User: What is the target, and where does the antibody meet it?

Expert: It is a DUF397 domain-containing protein from Streptomycetaceae, possibly just one domain of it, and the site lies in its loops. The structures and binding effects discussed here are plausible, but all are computed rather than measured.

User: Here is the target: MQARKVDLYARDLTQAQWVKSSACPYGYRPHCVEVAHLGEGAVAIRDSAHRDLPPLRFTAEEWAAFRDGVREGEFG

And here is the starting antibody Fv, numbered sequentially along each chain: VH: EVQLVESGGGLVQPGGSLRLSCAASGFTSIDYFMHWVRQAPGKGLEWVASIFLGDGYIYYADSVKGRFTISADTSKNTAYLQMNSLRAEDTAVYYCARVGEDPKKQAIAYWGQGTLVTVSS VL: DIQMTQSPSSLSASVGDRVTITCRASQSTKAKAAWYQQKPGKAPKLLIYSDSNLQSGVPSRFSGSRSGTDFTLTISSLQPEDFATYYCQQFDDDNRATFGQGTKVEIK

Backbone model:
């Protein structure tokens, strides 16, 4: 069962596991997009330069559509 | 030719201050980290501080935080390390160092010759 | 914060020996390791990058490998110019450089 947007923003992320892409190489770039998988396909995204700011949270459907768009080159 | 040249080392008393410079040449971009790495006599390599020249983002080792300040003048391709409240344990050869152009290598490809800082009464 | 624990701290070997040096990272990350050679009075020299790739100009007797958090530098047949101190290194998630403690390779 997939979480609704309001449920995602109610969730405590203090124990979330944040990862960055291997395409953002260690020792080369000061800042990277970080992603936390919130379960059932939902994600949170944050800026590693501003980890004190609230992360953005997306439902599984929103994230899947974004990944499909990225794969098709719609954003770059 | 790519070169990194440190300067500003010397003998200083505990509690004193010293400013190191690292002049870079032969690089075509400022979108890189410059690092300071030190080595106490007979000891291993210790990372001290880093600055990303593109936006001035800075990191320090815990052992120097609050005492050392890294900065850069990108128009001169030069990084600086201002060292205050120096202690005997800060005695070391200070290297400036830089990653190479290939981000996939994730390695410090360029090292200066080092400049000696001696903190002694 | 990643710590790199390097072993042994020193070793004695003869010309022609196979030498193996190990580093262990305190945490599993996607970071790649580098290996450096340093001779007395000289700056470190990059030998291996990205766990196992030889830097340009480095003899093929040097090799690197990784298994999980364990990183290994091997010299297949030690030469007189290889008596030096060797360091492993990674960058952490905040791009801080972390070095192993070093391994001094000495003449037996």
């Amino acid at each position: 069962m997939q979480a609704r947007k309001v449920d995602l923003y109610a969730r405590d992320l203090t124990q979330a596991q944040w990862v960055k892409s291997s395409a953002c190489p260690y020792g080369y770039r000061p800042h990277c997009v970080e992603v936390a998988h919130l379960g059932e396909g939902a994600v949170a995204i944050r800026d590693s330069a501003h980890r004190d700011l609230p992360p953005l949270r997306f439902t599984a459907e929103e994230w899947a559509a974004f990944r499909d768009g990225v794969r098709e080159g719609e954003f770059g | 030719e790519v070169q990194l040249v440190e300067s500003g080392g010397g003998l200083v008393q505990p509690g004193g201050s010293l400013r190191l410079s690292c002049a870079a040449s032969g690089f075509t971009s400022i979108d890189y980290f410059m690092h300071w790495v030190r080595q106490a006599p007979g000891k291993g390599l210790e990372w001290v501080a880093s600055i990303f020249l593109g936006d001035g983002y800075i990191y320090y080792a815990d052992s120097v935080k609050g005492r050392f300040t890294i900065s850069a003048d990108t128009s001169k391709n030069t990084a600086y390390l201002q060292m205050n409240s120096l202690r005997a344990e800060d005695t070391a050869v200070y290297y400036c160092a830089r990653v190479g152009e290939d981000p996939k290598k994730q390695a410090i490809a360029y090292w200066g010759q080092g400049t000696l800082v001696t903190v002694s009464s | 914060d990643i710590q790199m624990t390097q072993s042994p701290s020193s070793l004695s070997a003869s010309v022609g020996d196979r030498v193996t040096i190990t580093c262990r990272a305190s945490q599993s990350t996607k970071a790649k390791a580098a290996w450096y050679q340093q001779k007395p009075g000289k700056a470190p020299k990059l030998l291996i990058y990205s766990d196992s790739n030889l830097q340009s100009g480095v003899p093929s007797r040097f090799s690197g490998s990784r298994s999980g958090t364990d990183f290994t530098l091997t010299i297949s047949s030690l030469q007189p110019e290889d008596f030096a101190t060797y360091y492993c290194q990674q960058f952490d998630d905040d791009n801080r450089a972390t070095f192993g403690q070093g391994t001094k390779v000495e003449i037996k």

Which residues form the site?

Expert: The target's W18 to S22, C24 to H31, and R51, a mix of aromatic rings, small residues and positive charges. Each round is compared with the template, meaning the best design so far.

User: Should heavy-chain D55E, Y57V and A109E be considered a downgrade from the starting template?

Expert: No, a predicted upgrade, and the variant becomes the template. In CDR-H2, the longer E55 keeps the hydrogen bond to the target's H31, while V57 lets go of H31 but stays against P30. E109, in CDR-H3, newly grazes the target's Y28. Heavy-chain F33 and H35 also gain hydrogen bonds to the target's backbone at Y28 and G27, which may seat the loop better. No single replacement can take the credit.

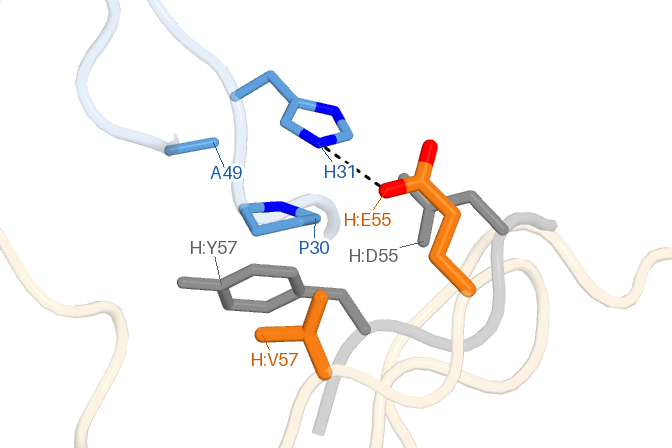
Heavy-chain Y57V and D55E near the target's P30, H31 and A49, with old side chains gray, new ones orange and target residues blue. Each close-up shows one of several predicted models, with close polar atoms joined by dashes; some don't hold up in repeat predictions, and the text doesn't count them.

User: After heavy-chain Y32G and G100S, does the antibody bind more or less avidly?

Expert: Less avidly, the predictions suggest. Y32 in CDR-H1 rests against the target's Y28, and glycine has no side chain to do so. S100 only brushes Y28, as G100 does. The backbone bonds just gained disappear, perhaps because glycine loosens CDR-H1.

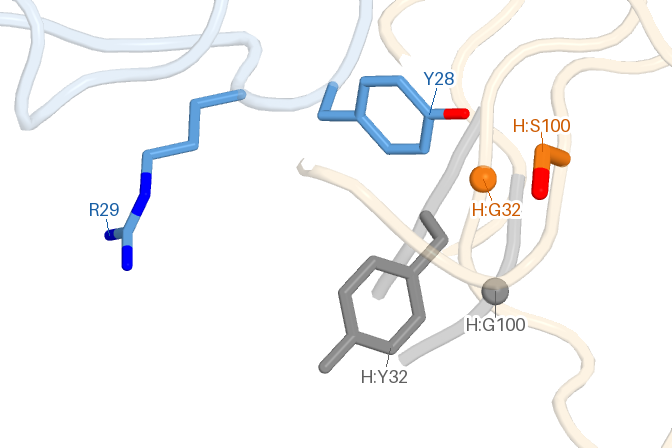
Heavy-chain Y32G and G100S beside the target's Y28 and R29.

User: Do heavy-chain D31W and E55Q with light-chain D93K represent an improvement?

Expert: No, a predicted regression. In CDR-L3, D93 hydrogen-bonds to the target's K20, Y26 and R51. Lysine gives these up and lies against W18 and E34, near the like-charged R46, a plausible penalty. Heavy-chain Q55 also loses the bond to the target's H31, and W31 makes no lasting contact.

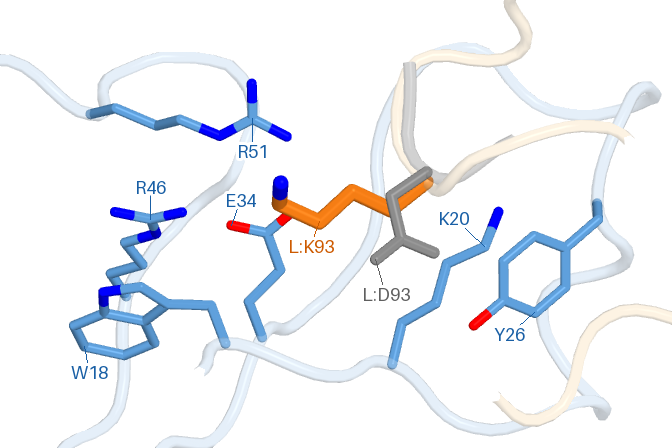
Light-chain D93K among the target's W18, K20, Y26, E34, R46 and R51.

User: Would you expect heavy-chain Y32F with light-chain F91M and N95M to help engagement?

Expert: No, they should hinder it severely, and no reliable binding arrangement emerges. In the template, light-chain F91 lies against the target's Y26 and G27, and N95 hydrogen-bonds to the G27 backbone. Methionine offers neither a flat ring nor an amide, which may matter more than the hydroxyl lost from heavy-chain Y32.

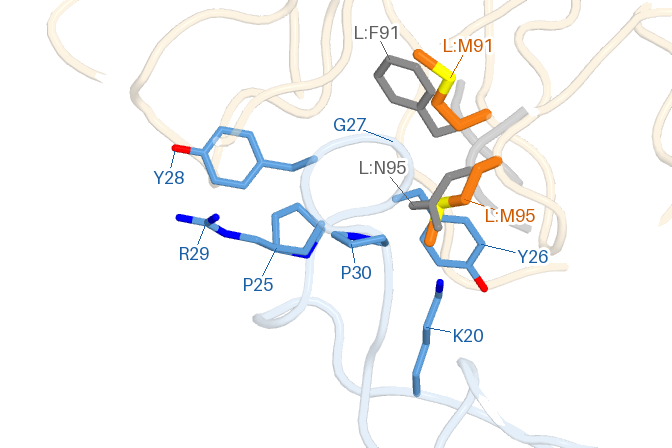
Light-chain N95M and F91M near the target's Y26, G27 and R29.

User: With heavy-chain F33W and V99Y and light-chain K30S, is this a stronger binder than the template, or a weaker one?

Expert: A far weaker one in the predictions, with no trustworthy placement. Heavy-chain F33 and V99 both meet the target's Y28, so enlarging them could crowd it. Serine is also too short to follow light-chain K30 along the target's V19 to S22.

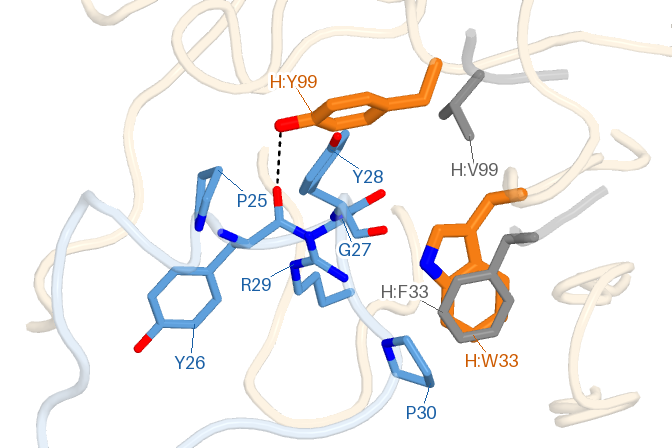
Heavy-chain F33W and V99Y around the target's G27, Y28, R29 and P30.

User: Should heavy-chain F33E and P103V with light-chain K30N count as a downgrade?

Expert: No, essentially a lateral move as modelled, so the template stays. E33 keeps only the target's Y28 from the phenylalanine's broad contact, but heavy-chain F52 spreads onto G27 and Y28, possibly compensating. V103 touches the target's P25 and Y28 as proline does. Light-chain N30 covers less than lysine but hydrogen-bonds to the target's K20 backbone.

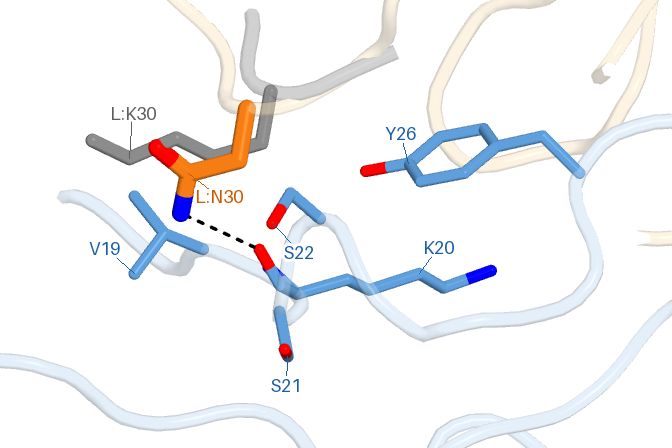
Light-chain K30N beside the target's V19, K20, S21 and S22.

User: After heavy-chain F33V and G54E, is binding more or less avid?

Expert: More avid, by prediction, and both replacements enter the template. V33 only skims the target's loop and loses the backbone bond to Y28, yet heavy-chain F52 again extends onto G27 and Y28, and H35 settles against G27. A smaller residue at 33 may let its neighbors close in. E54 brings a negative charge just within reach of the target's R29, which could also contribute.

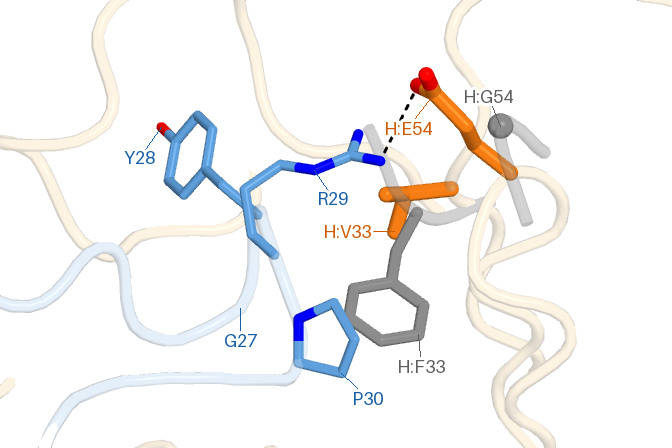
Heavy-chain F33V and G54E near the target's G27, Y28, R29 and P30.

User: Do light-chain F91L and D94P improve binding?

Expert: No, they give a large predicted regression, without a credible bound structure. Leucine removes the ring beside the target's Y26 and G27. Proline cannot form the salt bridge that D94 makes with the target's R51, and it may distort CDR-L3. Either could be responsible.

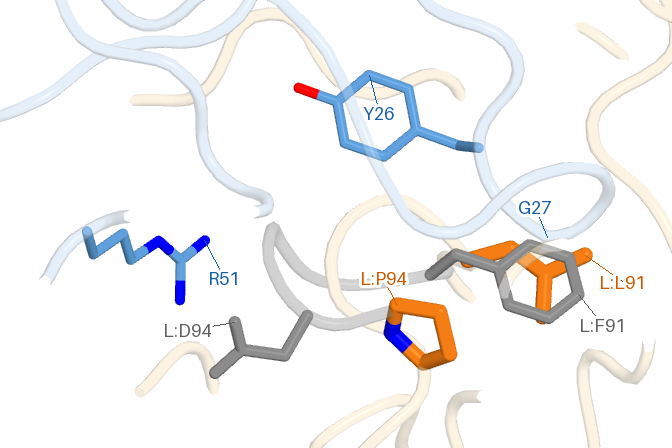
Light-chain F91L and D94P laid onto the template's pose, with the target's Y26, G27 and R51.

User: Would you expect heavy-chain A107G and light-chain A33V to help?

Expert: No, predicted engagement seems unaffected, and neither is kept. Heavy-chain 107 loses a faint touch on the target's Y28, and light-chain 33 has no steady contact either way. Heavy-chain P103 leaves the target's P25 and Q106 loses its bond to the C24 backbone, apparently at little cost.

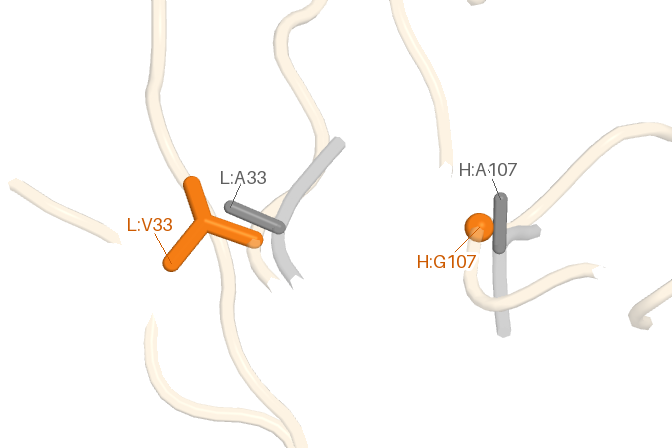
Heavy-chain A107G and light-chain A33V, with no target residue close enough to be drawn.

User: Which better describes the heavy-chain G100L and D102Y variant, stronger or weaker than the template?

Expert: Much weaker, as computed. L100 still only grazes the target's Y28, while Y102 loses the backbone hydrogen bond that D102 makes with it. Heavy-chain P103 comes away from the target's P25 and Y28 as well. The added bulk probably reshapes CDR-H3 without supplying useful contact.

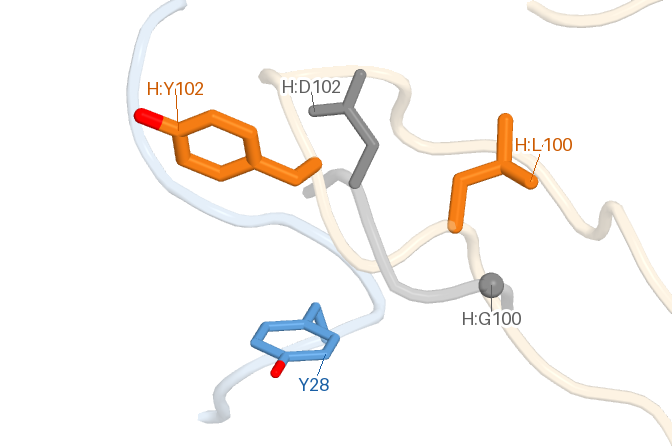
Heavy-chain G100L and D102Y beside the target's Y28.

User: Is heavy-chain G100S with A107G a downgrade from the template?

Expert: No, the predictions make it a sideways step, and the template stands. Serine keeps the light touch on the target's Y28, glycine drops its own, and the contacts with P25 and C24 slip again. Serine thus seems tolerable at 100, which points to Y32G as the likelier problem in their earlier pairing.

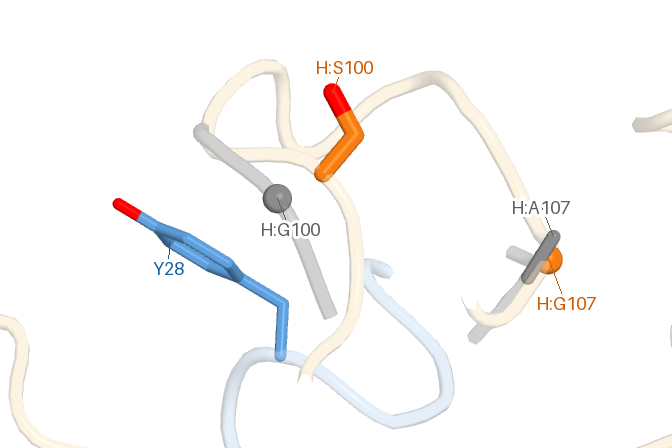
Heavy-chain G100S and A107G beside the target's Y28.

User: After heavy-chain F52W and D102Y with light-chain D93S, does it bind more or less avidly?

Expert: Far less avidly, it is predicted, and no dependable pose appears. Heavy-chain F52 spans the target's G27 to P30, where tryptophan may not fit. D102Y features in another steep fall, and serine may be too short to replace light-chain D93 at the target's Y26. Their effects cannot be separated.

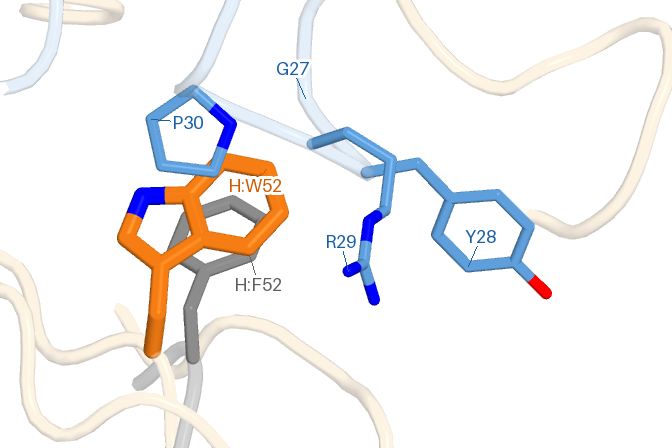
Heavy-chain F52W by the target's G27, Y28, R29 and P30.

User: Do heavy-chain V33F, V57Y and E109A represent an improvement?

Expert: No, a modelled regression. These restore starting residues. F33 regains its broad contact, Y57 reaches the target's A49, and A109 loses touch with Y28. However, heavy-chain F52 retreats from the target's G27 and Y28, and E55 trades a salt bridge with R29 for a hydrogen bond to H31. Large rings here seem to gain contacts at their neighbors' expense.

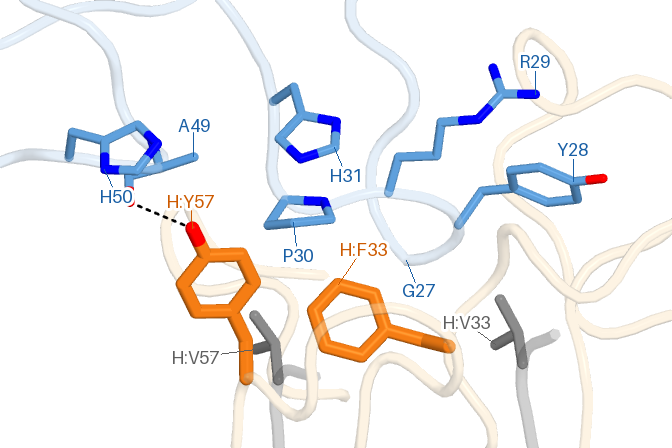
Heavy-chain V33F and V57Y near the target's G27 to H31 and A49.

User: Would you expect light-chain K30P and N95D to help engagement?

Expert: No, they should hinder it. In CDR-L1, proline keeps the target's S21 and S22 but loses V19 and K20. N95 hydrogen-bonds to the target's backbone at G27, R29 and P30, whereas D95 retains only G27. That may be because aspartate, unlike asparagine, cannot donate a side-chain hydrogen bond to backbone carbonyls.

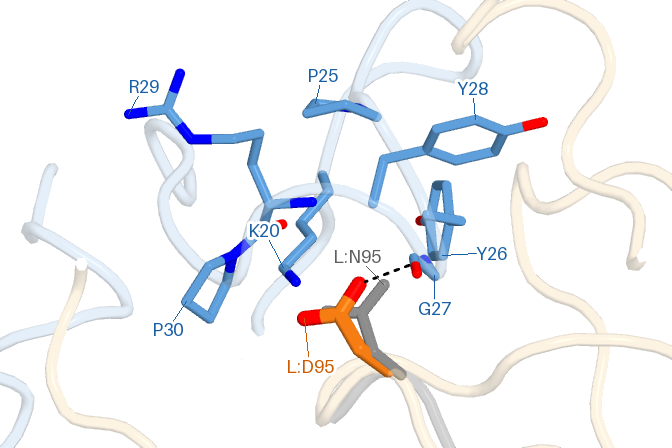
Light-chain N95D near the target's G27, R29 and P30.

User: Is the heavy-chain F52V and E55L variant a stronger binder or a weaker one?

Expert: A much weaker one, according to the predictions. Valine merely brushes the target's Y28 and P30, where phenylalanine covers the whole turn. Leucine has no charge to pair with R29. Heavy-chain H35 and V57 also lose packing, suggesting that the grip around this turn loosens broadly.

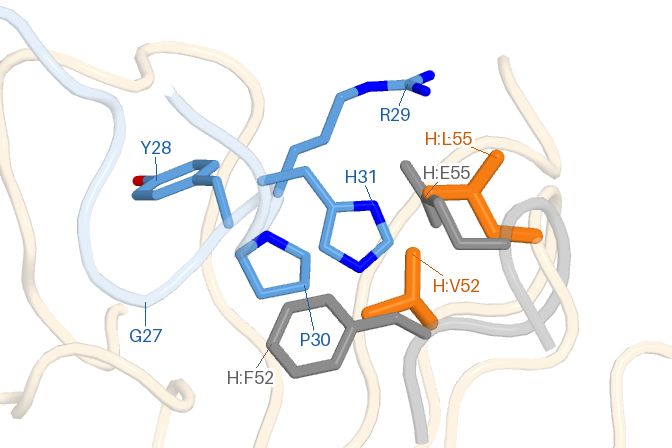
Heavy-chain F52V and E55L near the target's Y28, R29, P30 and H31.

User: Should heavy-chain V99S and G100F with light-chain K30Y be considered a downgrade?

Expert: Yes, a large predicted one. Serine loses the nonpolar contact of V99 with the target's G27 and Y28, F100 finds no steady partner, and heavy-chain H35 detaches from G27. Light-chain Y30 keeps only the target's V19. As with leucine, bulk at heavy-chain 100 may be disruptive.

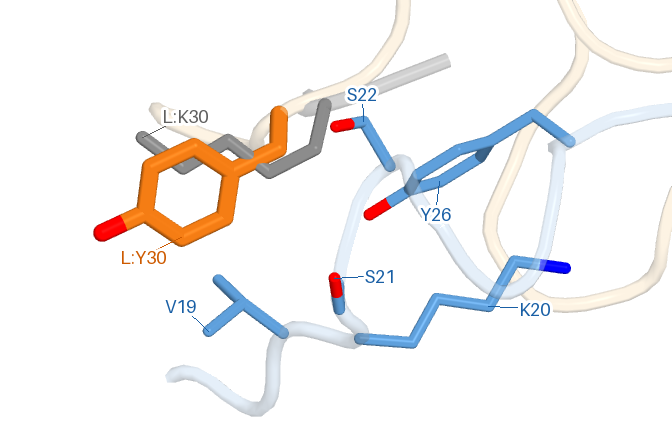
Light-chain K30Y beside the target's V19, K20, S21 and S22.

User: After heavy-chain Y59K, G100S and A107G, is binding more or less avid?

Expert: More avid, the modelling indicates, and all three join the template. G100S with A107G is neutral on its own, so Y59K in CDR-H2 appears to make the difference, at least in their company. The contacts do not explain why: tyrosine just grazes the target's P30, and lysine has no steady partner. S100 still brushes the target's Y28, while G107 does not.

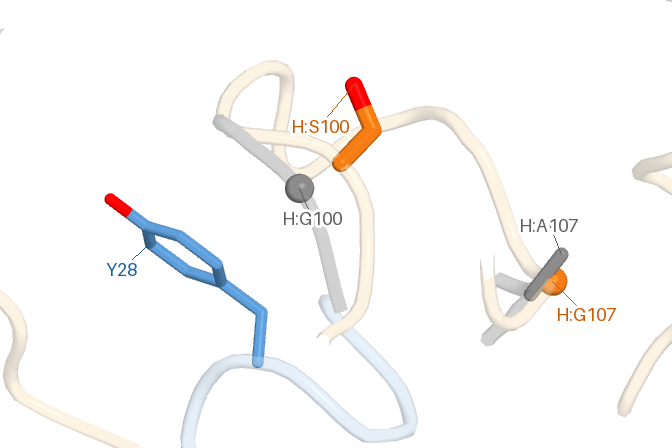
Heavy-chain G100S and A107G next to the target's Y28.

User: Do heavy-chain V33T and E54M improve binding?

Expert: No, predicted binding is neither better nor worse, so the template stays. Threonine, similar in size to valine, adds a hydrogen bond to the target's Y28 backbone. Methionine gives up the salt bridge that E54 now makes with R29. The two may cancel, or both may matter little.

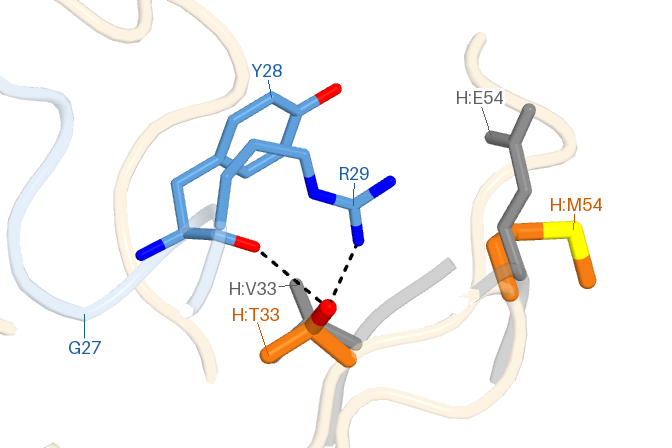
Heavy-chain V33T and E54M near the target's G27, Y28 and R29.

User: Which design is best overall?

Expert: The one carrying heavy-chain F33V, G54E, D55E, Y57V, Y59K, G100S, A107G and A109E, with the light chain unchanged. It is predicted to bind far better than the start, though its modelled interface is only moderately certain.

Its sequence is: VH: EVQLVESGGGLVQPGGSLRLSCAASGFTSIDYVMHWVRQAPGKGLEWVASIFLEEGVIKYADSVKGRFTISADTSKNTAYLQMNSLRAEDTAVYYCARVSEDPKKQGIEYWGQGTLVTVSS VL: DIQMTQSPSSLSASVGDRVTITCRASQSTKAKAAWYQQKPGKAPKLLIYSDSNLQSGVPSRFSGSRSGTDFTLTISSLQPEDFATYYCQQFDDDNRATFGQGTKVEIK

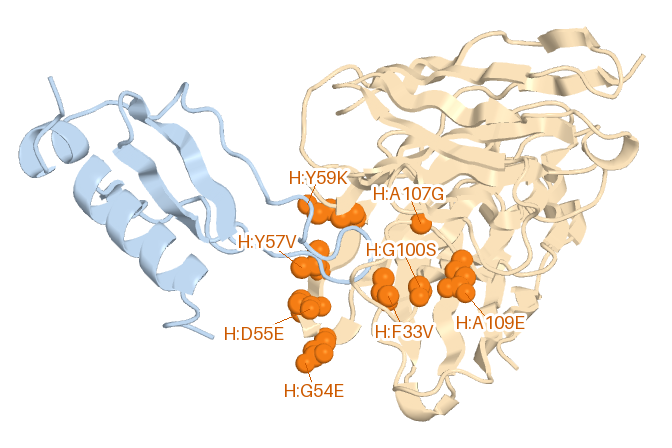
The final complex, with the target pale blue, the antibody pale orange and side chains that differ from the start as orange spheres.

User: What does this target want from a binder?

Expert: The predictions favor a close fit around the target's Y26 to P30, with acidic partners for its arginines. On the heavy chain, that means phenylalanine at 52 across the turn, H35 at the G27 backbone, valine at 99 against G27 and Y28, and glutamate at 55 facing R29. Glutamate at 54 also pairs with R29 but seems more replaceable. Compact side chains are favored at 33 and 57, glycine or serine at 100, and lysine over tyrosine at 59.

On the light chain, the predictions favor aromatic F91 beside the target's Y26, acidic D93 bonding to Y26, D94 paired with R51, an amide at 95 for the target's backbone, and K30 along V19 to S22, where asparagine may also serve.

They disfavor bulk at heavy-chain 33, 99, 100 and 102, glycine at heavy-chain 32, resizing heavy-chain F52, a positive charge at light-chain 93 and losing the ring at light-chain 91. Because every round combines replacements, these single-position preferences remain inferences.